The target is an AlpA family transcriptional regulator from Comamonadaceae, or possibly one domain of it. Its binding site combines helical surface with neighbouring loops, and the binder is a 90-residue minibinder.

Target sequence: MQLHPTARQFDALPDEGLIRLAQLVASPKNPAAPVPISASSLWRMVKAGTFPAPLKLGAKTTCWRVADVRRWLAQQEVA

Starting binder: SRAQLLLEIRVLDELLAILDQMPPDPEPPDEPSESDEDFFYDTFYSYMAAGLTTPAAIRALARKIRGNMEKRVALRLARRARADTERDAQ

All structures and binding outcomes here are predicted by computation rather than measured. Each mutant carries swaps in the binder and is compared with the parent sequence, the best design up to that point.

## Mutant 1: Y45L+T85D

Binder Tyr45, on helix 2, hydrogen-bonds to target Ser40 and Arg44 and lies against them, Trp43 and Lys47. Binder Thr85, on helix 4, also hydrogen-bonds to Arg44. The predicted outcome of Y45L+T85D is a greatly destabilized complex. No reliable binding position emerges, and this pair alone cannot show which swap is responsible.

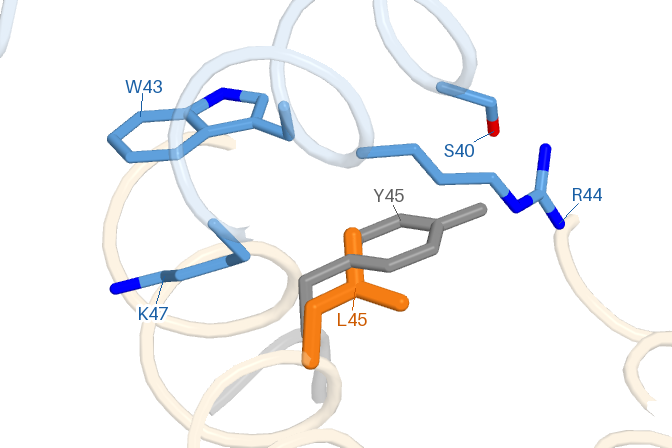
Y45L beside target Ser40, Trp43, Arg44 and Lys47, with the old side chain gray, the new one orange and target residues blue. Only one of the repeated predictions is pictured each time, with dashes for its possible hydrogen bonds; the discussion ignores those that don't recur across predictions.

## Mutant 2: Y45Q

Glutamine replaces the same tyrosine, which spans target Ser40 to Lys47. Y45Q sharply weakens predicted affinity. The binder finds no convincing placement. Glutamine can hydrogen-bond, but probably cannot substitute for a broad, rigid ring.

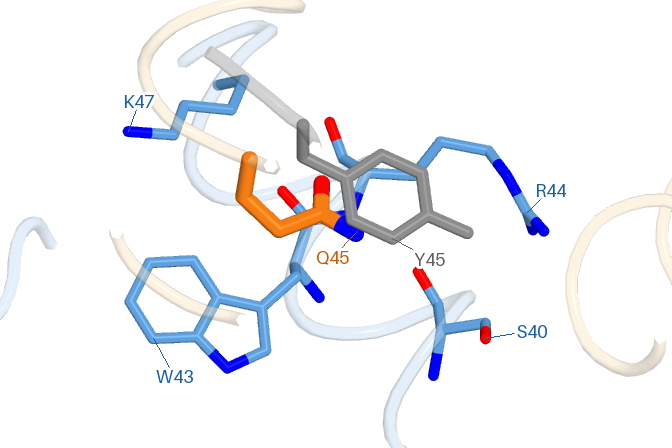
Y45Q, overlaid on the parent's pose, with target Ser40, Trp43, Arg44 and Lys47.

## Mutant 3: T85G

This swap removes the helix 4 side chain that hydrogen-bonds to target Arg44. The expectation is that T85G weakens binding. Gly85 makes no lasting contact, and binder Ala49 leaves target Lys47, although binder Asp84 gains a bond to Ser40. The lost Arg44 bond and glycine's poor helix propensity may both matter.

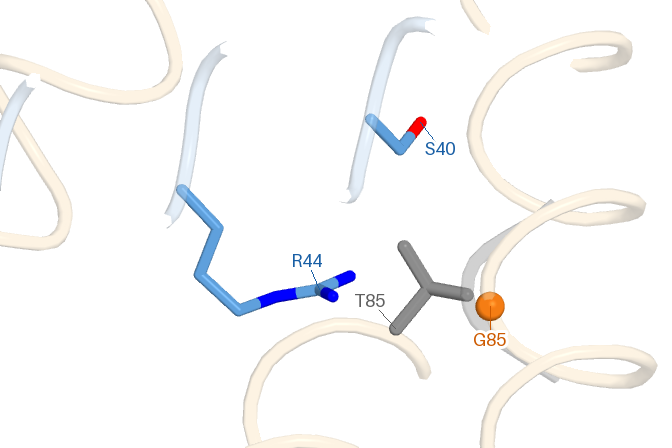
T85G with target Ser40 and Arg44.

## Mutant 4: Y45A

Alanine trims Tyr45 to a methyl group, removing the ring that covers target Trp43 and Arg44. With Y45A in place, modelled binding is far weaker than for the parent sequence. The complex has no dependable arrangement, suggesting that this side chain anchors it.

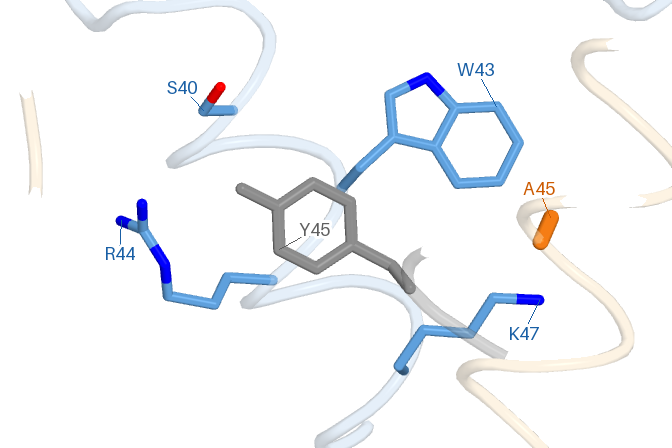
Y45A, overlaid on the parent's pose, with target Ser40, Trp43, Arg44 and Lys47.

## Mutant 5: S35D

Binder Ser35, on helix 2, touches target Lys60 and hydrogen-bonds to its backbone. In the computational screen, S35D is predicted to strengthen binding. Asp35 stays against Lys60, forms a salt bridge with target Arg20 and hydrogen-bonds to Thr61. Binder Phe39 now reaches Lys60, while binder Asn68 loses its bond there. A negative charge probably suits this basic patch, and S35D enters the parent sequence.

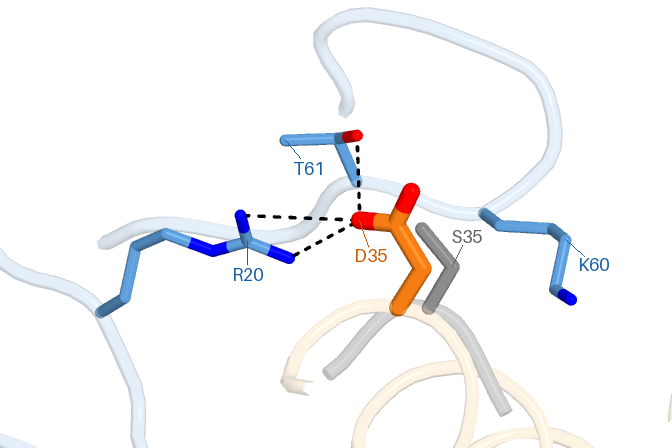
S35D with target Arg20, Lys60 and Thr61.

## Mutant 6: T43V+S46N

On helix 2, binder Thr43 has no consistent target contact, while Ser46 hydrogen-bonds to target Lys47. Next to the parent sequence, T43V+S46N is predicted to bind worse. Asn46 keeps the bond and Val43 stays out of contact, so the contacts offer no explanation.

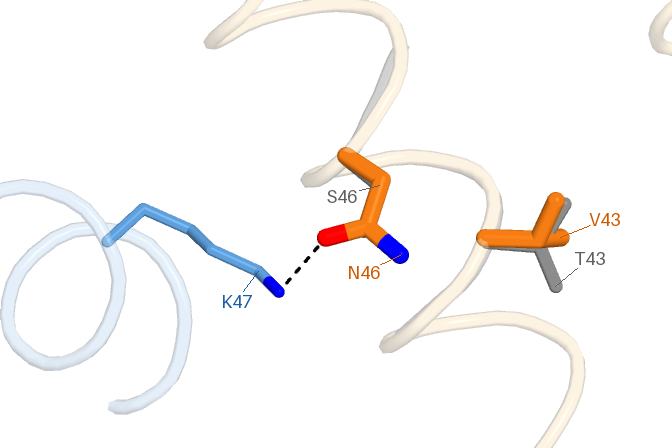
T43V+S46N with target Lys47.

## Mutant 7: E37T+A81Y

Binder Glu37, on helix 2, grazes target Leu21 and Ala22, and Ala81, on helix 4, grazes target Ser40. The computed outcome of E37T+A81Y is a strongly destabilized complex. No trustworthy pose remains. Tyrosine may crowd Ser40, or threonine may unsettle helix 2, but neither swap is tested alone.

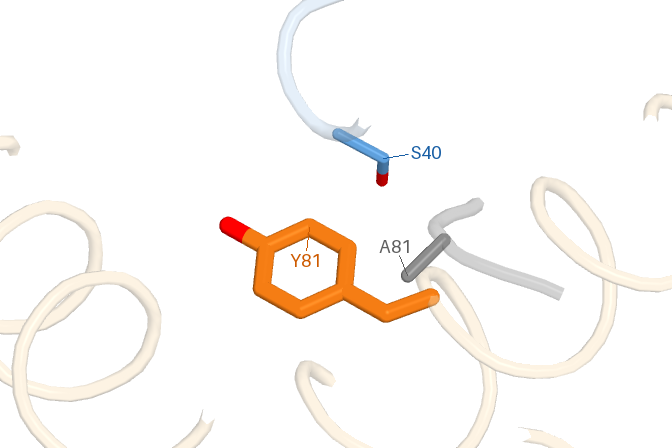
A81Y with target Ser40.

## Mutant 8: D42W+Y45Q

Binder Asp42, on helix 2, rests on target Trp43 and forms salt bridges with Lys47 and Lys56. Nearby Tyr45 covers target Ser40, Trp43, Arg44 and Lys47. D42W+Y45Q greatly lowers predicted affinity. Trp42 touches Asp42's former partners but cannot pair charges, Gln45 reaches only Trp43 and Arg44, and binder Tyr41 loses target Leu21. Y45Q was already very costly alone, so the tryptophan's share is unknown.

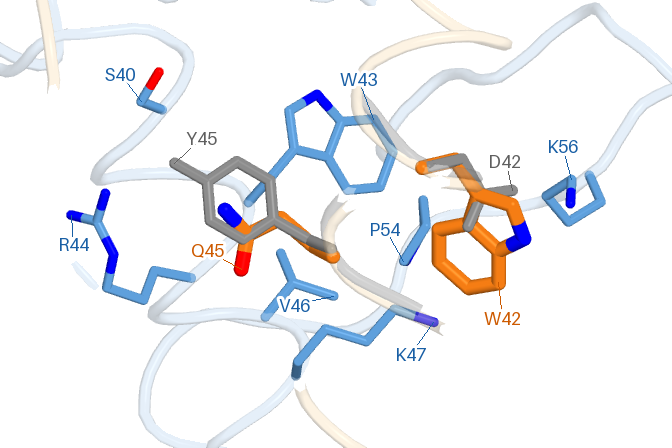
D42W+Y45Q with target Ser40, Trp43, Arg44, Lys47 and Lys56.

## Mutant 9: E70S

Binder Glu70 sits in a loop without persistent target contact. The prediction is that E70S strengthens binding. Ser70 does not engage the target either, so the contacts leave the gain unexplained. E70S joins S35D in the parent sequence.

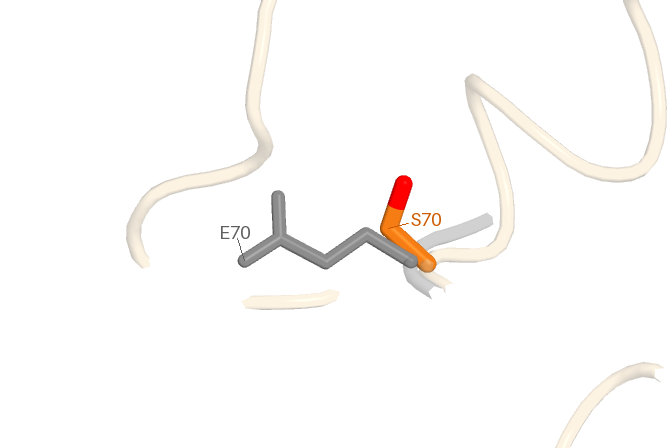
E70S, with no target residue near enough to draw.

## Mutant 10: E34K+D84H

Binder Glu34, on helix 2, lies against target Arg20 and Ala22, with a salt bridge to Arg20. Asp84, on helix 4, touches target Ser38. With E34K+D84H in place, computed binding is weaker than for the parent sequence. His84 adds a hydrogen bond to target Ser40, while Lys34 merely touches Arg20. Facing that arginine with a positive charge is a plausible cost, though the swaps are not separated.

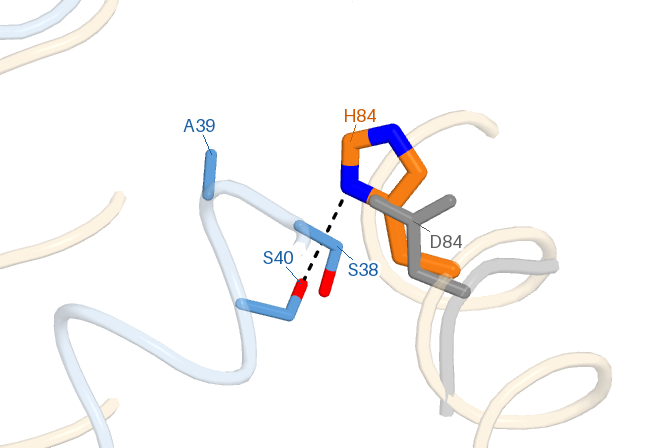
D84H with target Ser38, Ala39 and Ser40.

## Mutant 11: E8R

Binder Glu8, on helix 1, forms a salt bridge with target Arg44. The screen predicts that E8R weakens binding severely. Arg8 still touches Arg44, but binder Tyr45 and Thr85 lose their hydrogen bonds to it, and Tyr45 also loses its bond to Ser40. Like charges probably repel and disturb the surrounding network.

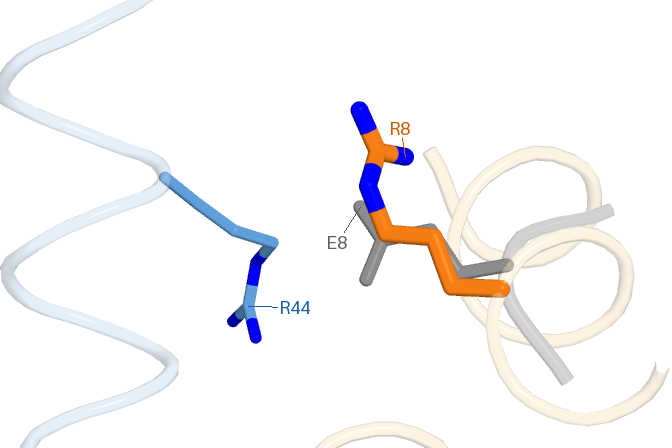
E8R with target Arg44.

## Mutant 12: D38Q

Binder Asp38, on helix 2, forms a salt bridge with target Arg20, touches Thr62 and hydrogen-bonds to its backbone. Compared with the parent sequence, D38Q is modelled to bind far worse. Gln38 keeps only the packing against Thr62. A longer, neutral amide apparently cannot do the work of the short carboxylate.

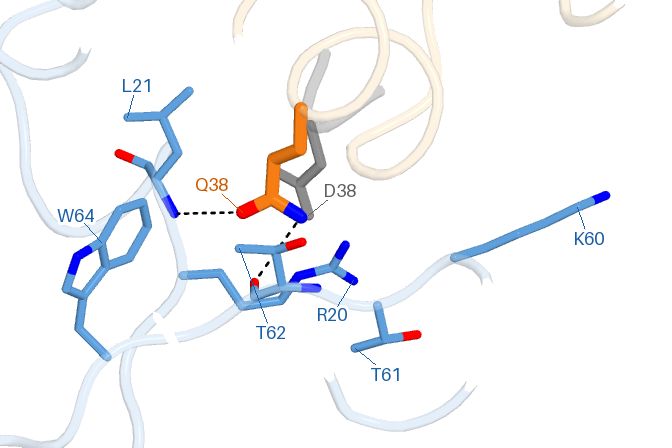
D38Q with target Arg20, Lys60, Thr61 and Thr62.

## Mutant 13: D35W

Binder Asp35 pairs with target Arg20, touches Lys60 and hydrogen-bonds to Thr61. The predicted outcome of D35W is a less stable complex. Trp35 retains only Lys60, and binder Glu34 slips off target Ala22. As in the comparison with serine, charge seems to be aspartate's advantage.

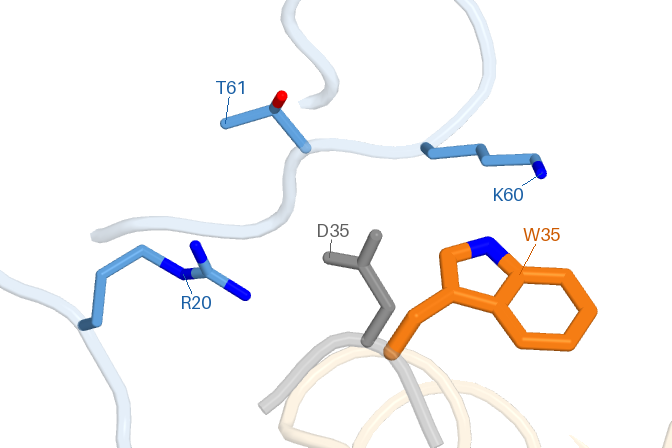
D35W with target Arg20, Lys60 and Thr61.

## Mutant 14: D38L+D42S

Binder Asp38 holds target Arg20 and Thr62, while Asp42 holds Trp43, Lys47 and Lys56. D38L+D42S steeply reduces predicted affinity. Both new residues touch target Trp43, and Leu38 keeps Thr62, but their salt bridges and the backbone bond vanish. Binder Glu34, Asp35 and Tyr41 also lose contacts around target Arg20 to Ala22. Lost charge pairing is the likely cause, and D38Q suggests that position 38 could suffice to explain it.

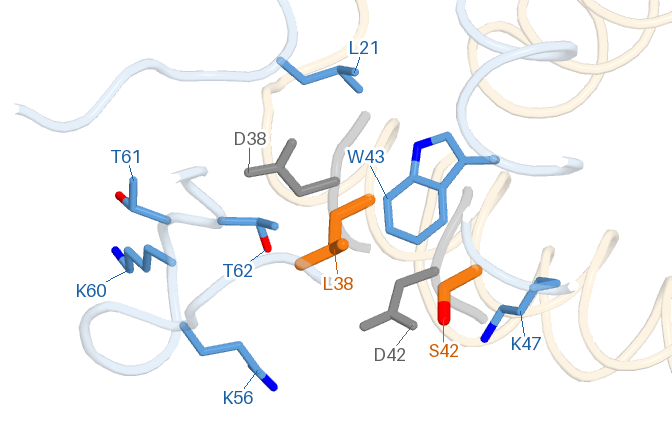
D38L+D42S with target Trp43, Lys47, Lys56 and Thr62.

## Mutant 15: E34L

This swap changes only Glu34, which touches target Ala22 and pairs with Arg20. E34L is expected to weaken binding. Leu34 lies against Arg20 and hydrogen-bonds to it through the binder's backbone, which apparently does not repay the lost salt bridge and Ala22 contact.

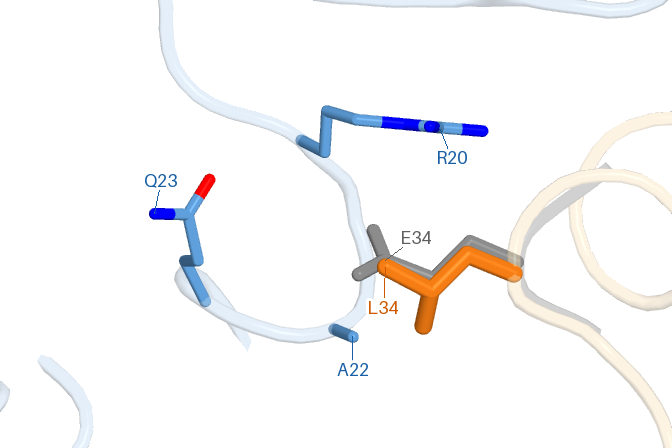
E34L with target Arg20, Ala22 and Gln23.

## Mutant 16: Y45W

A larger aromatic replaces Tyr45, whose contacts include hydrogen bonds to target Ser40 and Arg44. With Y45W in place, predicted binding is much weaker than for the parent sequence. Trp45 covers the same residues without those bonds. Binder Asp84 gains a bond to Ser40, and Glu34 loses packing on target Arg20. The site seems to need tyrosine's particular shape and hydroxyl, beyond aromatic bulk.

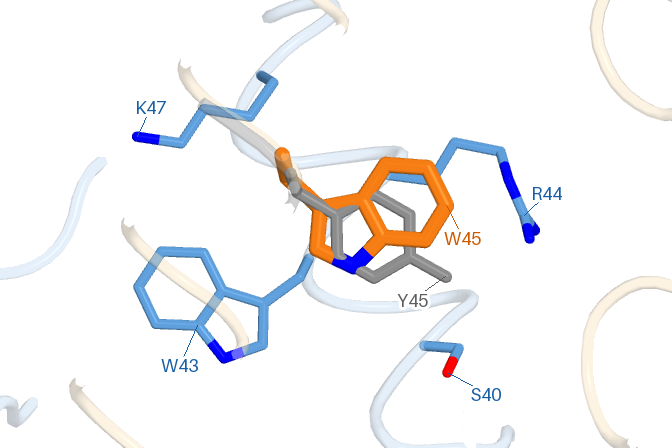
Y45W with target Ser40, Trp43, Arg44 and Lys47.

## Mutant 17: E37L+A50S

On helix 2, binder Glu37 brushes target Leu21 and Ala22, while Ala50 has no regular contact. In the screen, E37L+A50S is predicted to strengthen binding. Leu37 still only brushes those residues, and Ser50 stays clear. Binder Glu34 gains a hydrogen bond to target Gln23, and Asn68 now touches Lys60. Leucine may suit its nonpolar neighbours, but neither swap can be credited alone. Both enter the parent sequence.

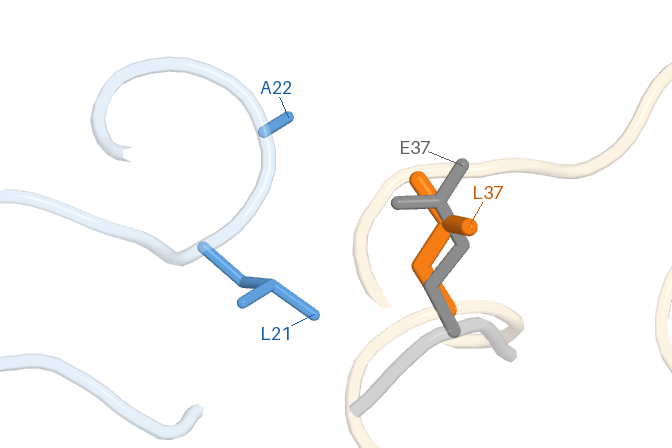
E37L with target Leu21 and Ala22.

## Mutant 18: E34M+Y45E

Binder Glu34 now contacts target Arg20, Ala22 and Gln23. Tyr45 hydrogen-bonds to target Ser40 and still covers Trp43, Arg44 and Lys47. Next to the parent sequence, E34M+Y45E is predicted to bind far worse. Met34 keeps the packing but loses the salt bridge and hydrogen bond. Glu45 pairs with Arg44 but leaves Ser40, and binder Asp88 gains a bond to target Ser38. The new bonds apparently cannot offset losing both the tyrosine and the acid at 34.

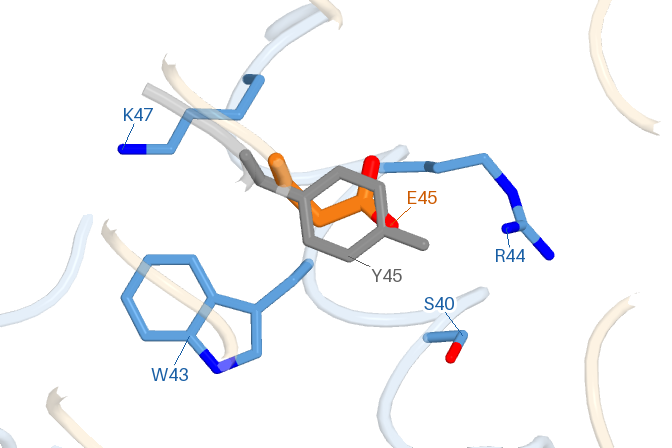
Y45E with target Ser40, Trp43, Arg44 and Lys47.

## What this target wants

The best design carries S35D+E37L+A50S+E70S and is predicted to bind far better than the start, with a confidently modelled interface.

Final binder: SRAQLLLEIRVLDELLAILDQMPPDPEPPDEPSEDDLDFFYDTFYSYMASGLTTPAAIRALARKIRGNMSKRVALRLARRARADTERDAQ

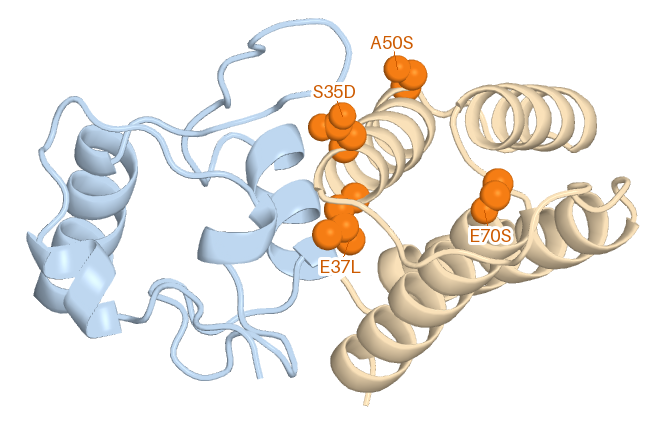
The final complex, with the target pale blue, the binder pale orange and side chains changed from the start as orange spheres.

The predictions favor an aromatic centre on binder helix 2, surrounded by acids. Tyr45 lies across target Ser40, Trp43, Arg44 and Lys47, and every mutant replacing it fares far worse. Binder Tyr41 packs alongside on target Leu21, Ala39 and Trp43, though it is never swapped.

Target Arg20 favors carboxylates at binder positions 34, 35 and 38, with the largest single-swap penalty at 38. Target Arg44 is held by binder Glu8, Thr85 and the untested Asp88. Binder Asp42 pairs with target Lys56, although its importance is never isolated. The gains involving positions 37, 50 and 70 give no firm side-chain rule.

The predictions argue against replacing Tyr45, putting glycine at 85, placing positive charge opposite the target's arginines, or trading their acidic partners for neutral or hydrophobic side chains.